Side-chain changes in a nanobody against a UPF0033 domain-containing protein

The starting design is a nanobody of 121 residues, modelled with all three of its CDR loops against the strands and neighbouring loops of a UPF0033 domain-containing protein. The structures and outcomes described here are computed predictions, and no binding was measured.

The target sequence, which may be one domain of the protein, is: MVDSSSPLNGVRGKAEQAHRIVDCIGLYCPVPVLNTRQEMDKLAVGEILEVLADDPAAEEDLKAWAKRSGQRILETETTGEGMRFLIKKQK

The starting nanobody is: QVQLQESGGGLVQPGSSLRLSCAASGFDLSSALLAWVRQAPGKGPEWVSSIYTRYDRTWYATSVKGRFSISRDNPSKTLYLQMNSLRPEDSAVYYCARLHTIGDPDDVAYRGQGTQVTVSS

The predicted pose of the binder on its target:
Amino acid sequence: MVDSSSPLNGVRGKAEQAHRIVDCIGLYCPVPVLNTRQEMDKLAVGEILEVLADDPAAEEDLKAWAKRSGQRILETETTGEGMRFLIKKQK
Amino acid sequence: QVQLQESGGGLVQPGSSLRLSCAASGFDLSSALLAWVRQAPGKGPEWVSSIYTRYDRTWYATSVKGRFSISRDNPSKTLYLQMNSLRPEDSAVYYCARLHTIGDPDDVAYRGQGTQVTVSS
């Protein structure tokens, strides 16, 4: 019926939505990074992974992993349970 | 402490509808990867549907797509599964769960006690 994928929407950043989600609440180092890497491997370049984590170490671990692997963290947000990360697959 | 409690199961005839409910507590329902998983006697768990509650983005197993609908109500902390056009092969214990990944019924953070759905003439 209607294909409205055209740029007529005009609004920058239709909400960046993840193509996959990995929910690491309750998981501890090194599991959040391992799960993030595993789920990132299932994405195509340009696709986005959302990661939820409540391990205090996860932010630094995910930042280090993203730097080493060449992926880009688009957003980091504190949530009621911990943190949310939006990570774009660059390569 | 996390609690998940399913309700709404029962014995119904083929073609009937049921709505399952899952009362959730002890975690933030506004950003969670939630799911319904079912298990028939003598079978392994089978993923039915997932919802990522932040965007209300949903996924369905091929066997239920078009017949079942997953949803949630954040104020009441309740996850739902609307099941339409029920078939005998839908008979199982249905569990609500928090999954670590979208469609893996074995990679479960939390799971409820289950509610029995039996579809039989």

Residues are numbered sequentially along each chain, without an antibody numbering scheme. In CDR1, D28 meets target E81, and L33 lies against target I21 and D23. In CDR2, Y52 and Y55 hydrogen bond to target E50, R54 pairs with target E77, R57 reaches the backbone of target A18, and W59 rests on target I21. In CDR3, R98 forms salt bridges with target D23 and E81, H100 bonds to the backbone of target D23, and T101 touches target E39. Each round changes the baseline, meaning the best design so far.

Round 1 makes D28→L + R54→K, and predicted binding is reduced. L28 keeps the backbone hydrogen bond to target E81 and adds contact with target G80. K54, like the arginine, forms a salt bridge with target E77 while sitting near the positive charge of target R84. Such similar contacts do not explain the loss, and neither change can be blamed alone.

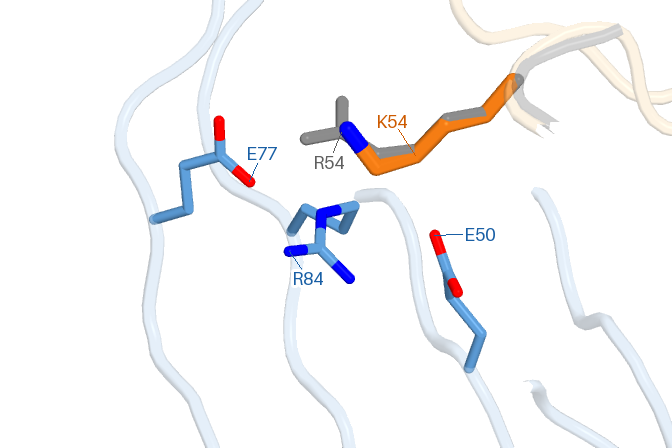
R54→K beside target E50, E77 and R84, with the old side chain gray, the new one orange and target residues blue. These views use one predicted model apiece and draw its polar contacts as dashes; a bond that most other predictions lack is treated as absent in the text.

Round 2 tries R57→E, and the predicted effect is strongly negative. The arginine hydrogen bonds to the backbone of target A18, whereas the variant has no reliable placement on the target. Glutamate cannot donate such a bond, and its charge probably suits this acidic site poorly.

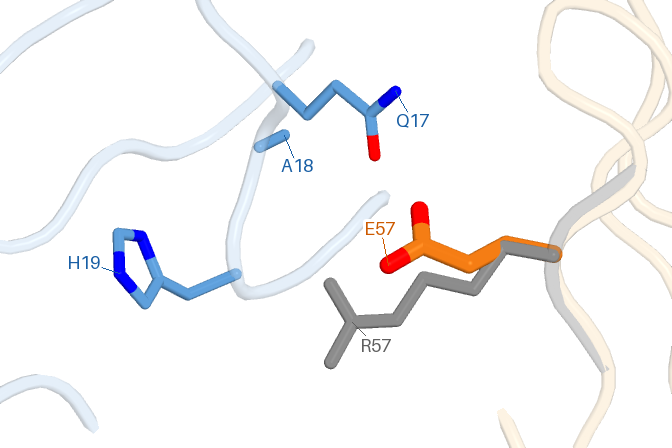
R57→E, laid onto the baseline pose, near target Q17, A18 and H19.

With Y52→H in round 3, the nanobody is much less likely to bind, by the model. Y52 lies against target I21, E50 and L52 and hydrogen bonds to E50; with histidine, the arrangement of the complex becomes uncertain. The smaller, more polar ring may be unable to cover the hydrophobic residues and reach the carboxylate together.

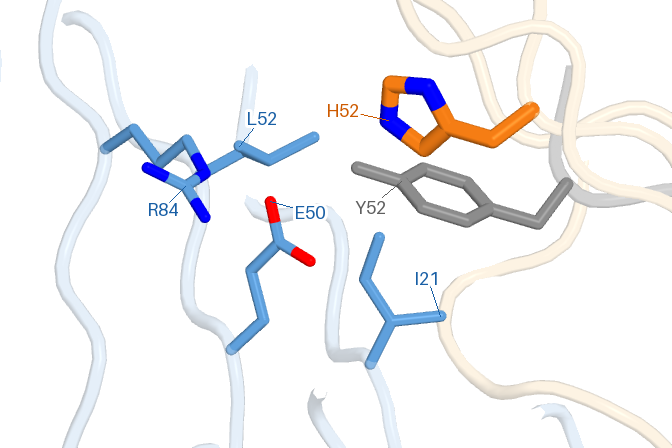
Y52→H among target I21, E50, L52 and R84.

Round 4 tests Y52→V, and predicted binding falls sharply. The model no longer settles on a binding mode. Valine is hydrophobic but short and has no hydroxyl to offer target E50, which suggests that nonpolar character alone cannot replace the tyrosine.

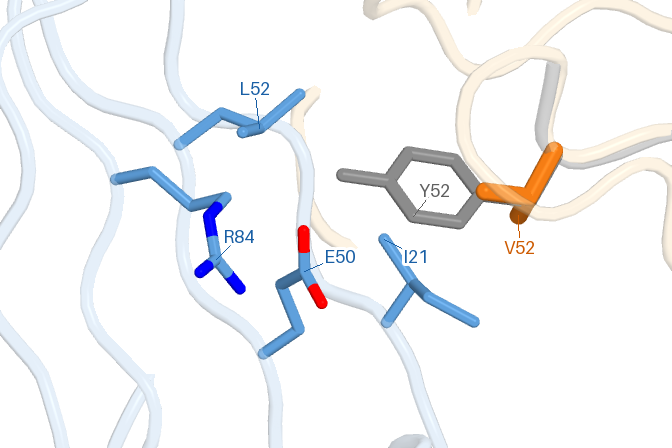
Y52→V, laid onto the baseline pose, with target I21, E50, L52 and R84.

Round 5 combines H100→N + I102→F, with a large negative predicted effect. In the baseline, H100 hydrogen bonds to the backbone of target D23 and leans on target L27, while I102 only grazes target R20 and I21. The variant cannot be placed with confidence. Losing the histidine ring or crowding in a phenylalanine could each be responsible.

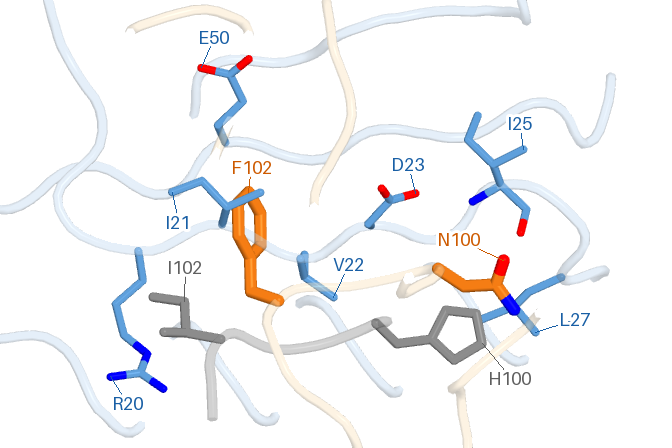
H100→N + I102→F, laid onto the baseline pose, near target R20, I21, D23 and L27.

In round 6, Y55→L + I102→R leaves predicted binding greatly reduced. Y55 contacts target Q17 and E50 and hydrogen bonds to the latter, which a leucine side chain cannot do. Arginine at 102 may also bring a like charge toward target R20. No dependable complex emerges, so both explanations remain inferences.

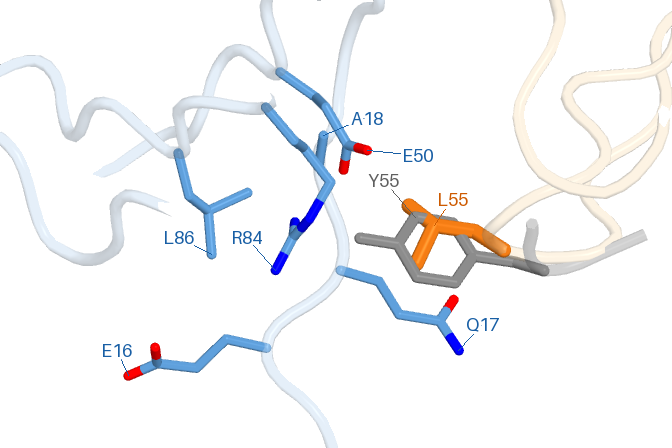
Y55→L, laid onto the baseline pose, near target Q17, A18 and E50.

Round 7 pairs F27→N + Y52→K, and the model finds binding far less likely. F27 makes only a glancing contact with target E81, whereas Y52 is well engaged with target I21, E50 and L52. The variant, lacking both rings, has no well-defined position, and this round alone cannot divide the loss between them.

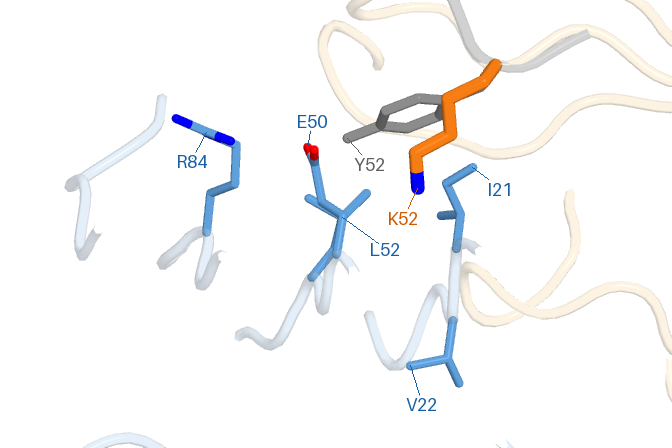
Y52→K, laid onto the baseline pose, with target I21, V22, E50 and L52.

Round 8 makes Y52→K alone, and the predicted effect is again strongly negative. The lysine is thus enough to unsettle the modelled complex, whatever F27→N contributes. It could in principle pair with target E50, but a flexible charged chain appears to be no substitute for a ring lying on target I21 and L52.

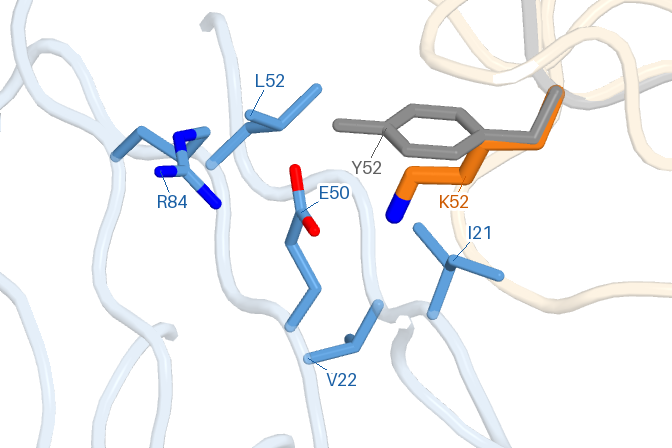
Y52→K as a single change, laid onto the baseline pose, near target I21, E50, L52 and R84.

Round 9 introduces L33→I + L99→I, and predicted binding is much reduced. L33 sits against target I21 and D23, with a backbone hydrogen bond to D23, while L99 just brushes that aspartate. With the isoleucines, the docking is uncertain. Moving a side-chain branch next to the backbone may disturb the shape of either loop, even though size and hydrophobicity are preserved.

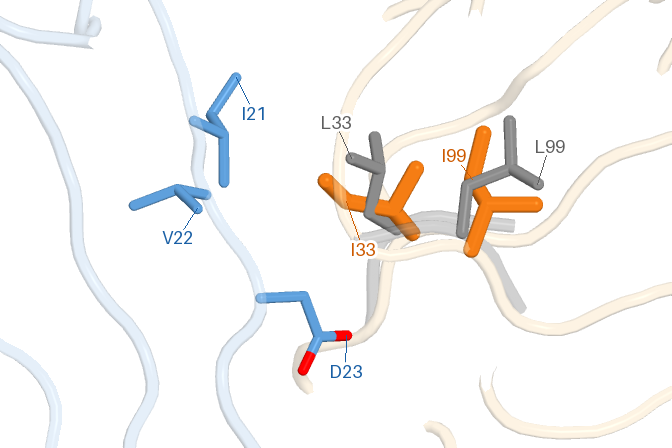
L33→I + L99→I beside target I21, V22 and D23.

After V108→I in round 10, predicted binding is essentially unchanged. Neither residue at this CDR3 position keeps up any contact with the target, so the extra carbon presumably has little to act on. The change is not kept, and the starting design remains the baseline.

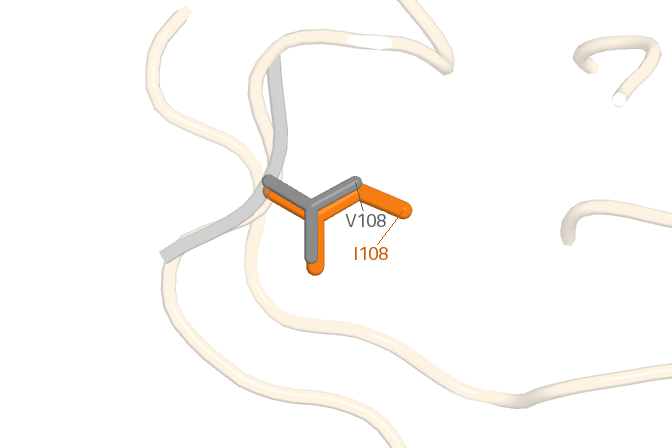
V108→I, with no target residue close enough to be drawn.

Round 11 makes D28→Y, and the predicted effect is positive. The aspartate contacts target E81 and makes a backbone hydrogen bond to it. Tyrosine preserves both interactions and extends along the target loop to T79 and G80. The gain may come from this broader contact, from removing a negative charge beside target E81, or from both. Y28 enters the baseline.

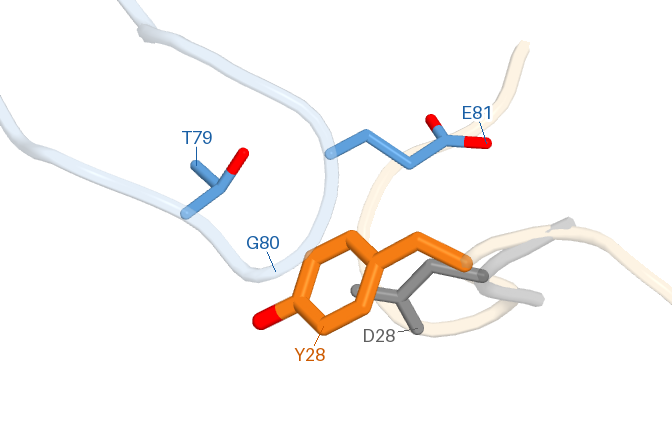
D28→Y against target T79, G80 and E81.

Round 12 tries Y28→N + Y52→N, and the nanobody becomes far less likely to bind, by the model. In the baseline, Y28 covers target T79 to E81, and Y52 touches target I21 and hydrogen bonds to target E50. The variant yields no trustworthy pose. Asparagine can form hydrogen bonds but has much less reach and surface than tyrosine, which could matter at either site.

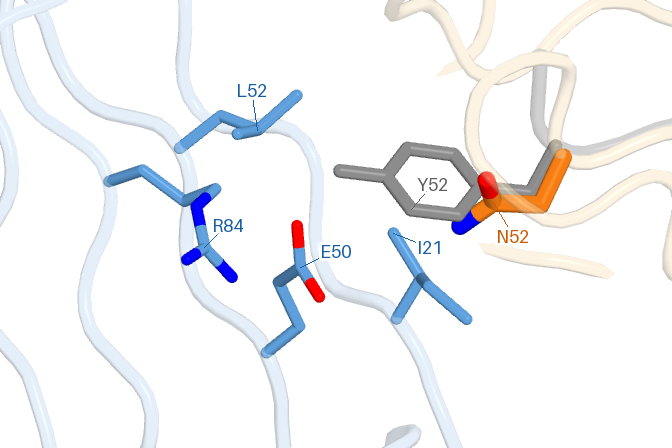
Y52→N, laid onto the baseline pose, with target I21, E50, L52 and R84.

Y52→I, in round 13, reduces predicted binding severely. Isoleucine offers more hydrophobic surface than valine for target I21, but it still cannot bond to target E50, and the complex is again poorly defined. Taken with histidine, valine and lysine, this suggests that the position needs tyrosine's combination of length, flat ring and hydroxyl.

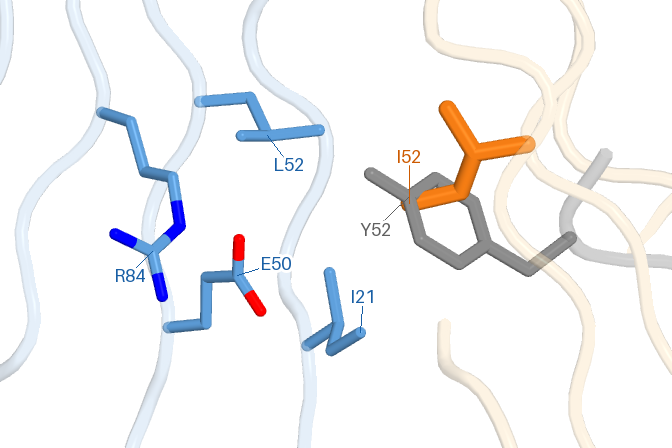
Y52→I among target I21, E50, L52 and R84.

Round 14 tests Y55→H, and the predicted effect is negative. Histidine retains the tyrosine's contact with target Q17 but loses the hydrogen bond to target E50. Because the change is made alone, it points to a real contribution from that bond in the model, with the shorter ring probably unable to span the distance.

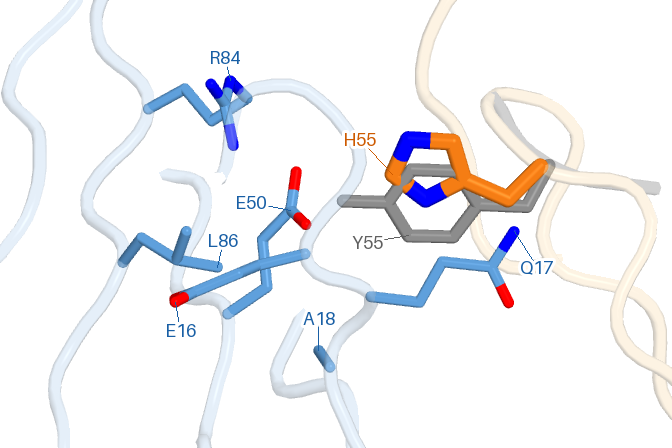
Y55→H near target Q17, A18 and E50.

Round 15 brings Y28→L + I102→F, and predicted binding drops steeply. The changes replace the ring lying along target T79 to E81 and enlarge a residue that scarcely reaches target R20 and I21. The model cannot place the result reliably. I102→F also appears in round 5, which casts suspicion on bulk at 102, although neither round isolates it.

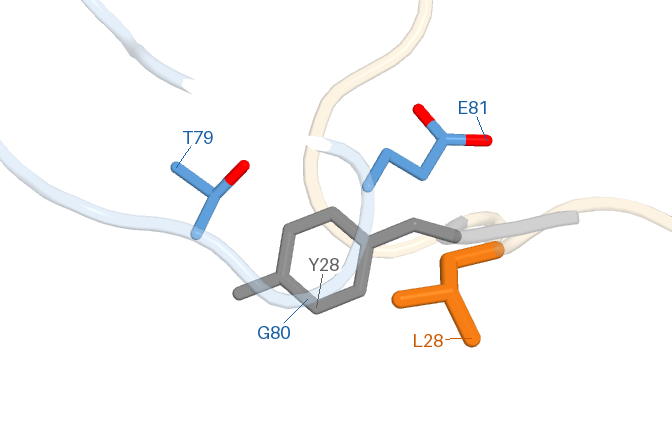
Y28→L beside target T79, G80 and E81.

In round 16, L29→F improves predicted binding. Neither leucine nor phenylalanine at this CDR1 position is in lasting contact with the target, yet the interface shifts elsewhere. Binder Y55 gains a hydrogen bond to the backbone of target A18, while binder S31 loses contact with target L52 and binder R57 with target H19. The larger ring may alter packing within the nanobody and so adjust how its loops sit. F29 joins Y28 in the baseline.

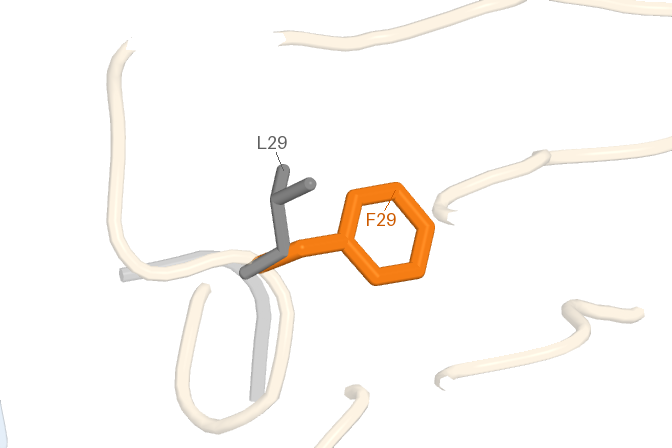
L29→F, with no target residue near enough to be shown.

Round 17 makes Y28→L + L99→K, and the nanobody is more likely to bind, by the model. L28 keeps the contact and backbone hydrogen bond with target E81 but gives up target T79 and G80. K99, like the leucine before it, only skims target D23, so the contacts do not explain the gain. A positive charge near that aspartate may help, although no salt bridge is seen. Leucine at 28 also occurs in the losing variants of rounds 1 and 15, so the accompanying residues seem to matter, and neither change earns the credit alone. Both are kept.

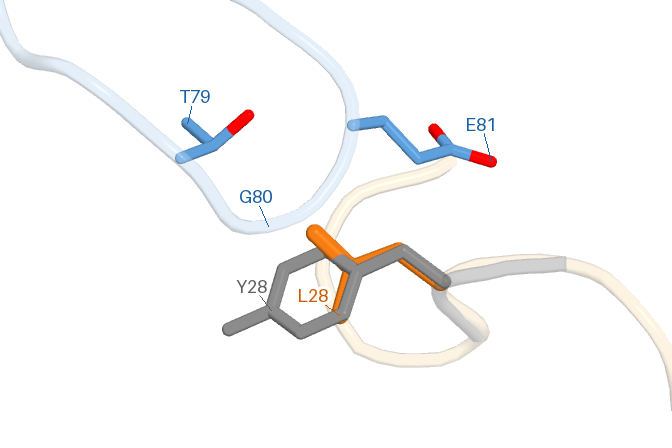
Y28→L alongside target T79, G80 and E81.

The best design overall carries D28→L + L29→F + L99→K relative to the start. Its predicted binding is greatly improved, and its interface is modelled with confidence.

Its sequence is: QVQLQESGGGLVQPGSSLRLSCAASGFLFSSALLAWVRQAPGKGPEWVSSIYTRYDRTWYATSVKGRFSISRDNPSKTLYLQMNSLRPEDSAVYYCARKHTIGDPDDVAYRGQGTQVTVSS

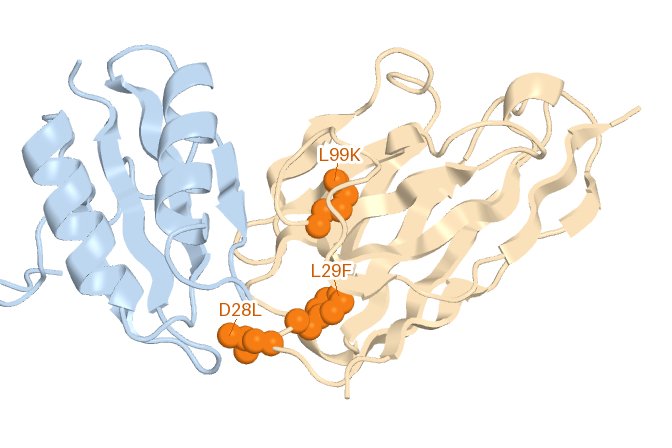
The final complex, with the target pale blue, the nanobody pale orange and the side chains of L28, F29 and K99 as orange spheres.

The predictions favor a binder that meets this target's acidic residues with hydrogen bond donors and positive charges while covering the hydrophobic patch at target I21 and L52. The clearest preference is for tyrosine at binder position 52, which does both. Tyrosine is also preferred at 55, where it bonds to target E50 and the backbone of target A18, and arginine at 57 bonds to that same backbone. Binder L33 and H100 hold the region around target D23, and R54 pairs with target E77, though these three were changed only in combinations. Binder W59 on target I21, R98 between target D23 and E81, and T101 on target E39 complete the modelled interface but were never varied.

The predicted gains lie around that core: an uncharged tyrosine or leucine at binder position 28 that keeps the backbone bond to target E81, phenylalanine at 29, and lysine at 99 in company with L28. The predictions argue against histidine, aliphatic residues or lysine at 52, against losing the hydroxyl at 55, and against an acidic residue at 57. Less certainly, they also disfavor larger side chains at 102 and the pair of isoleucines at 33 and 99.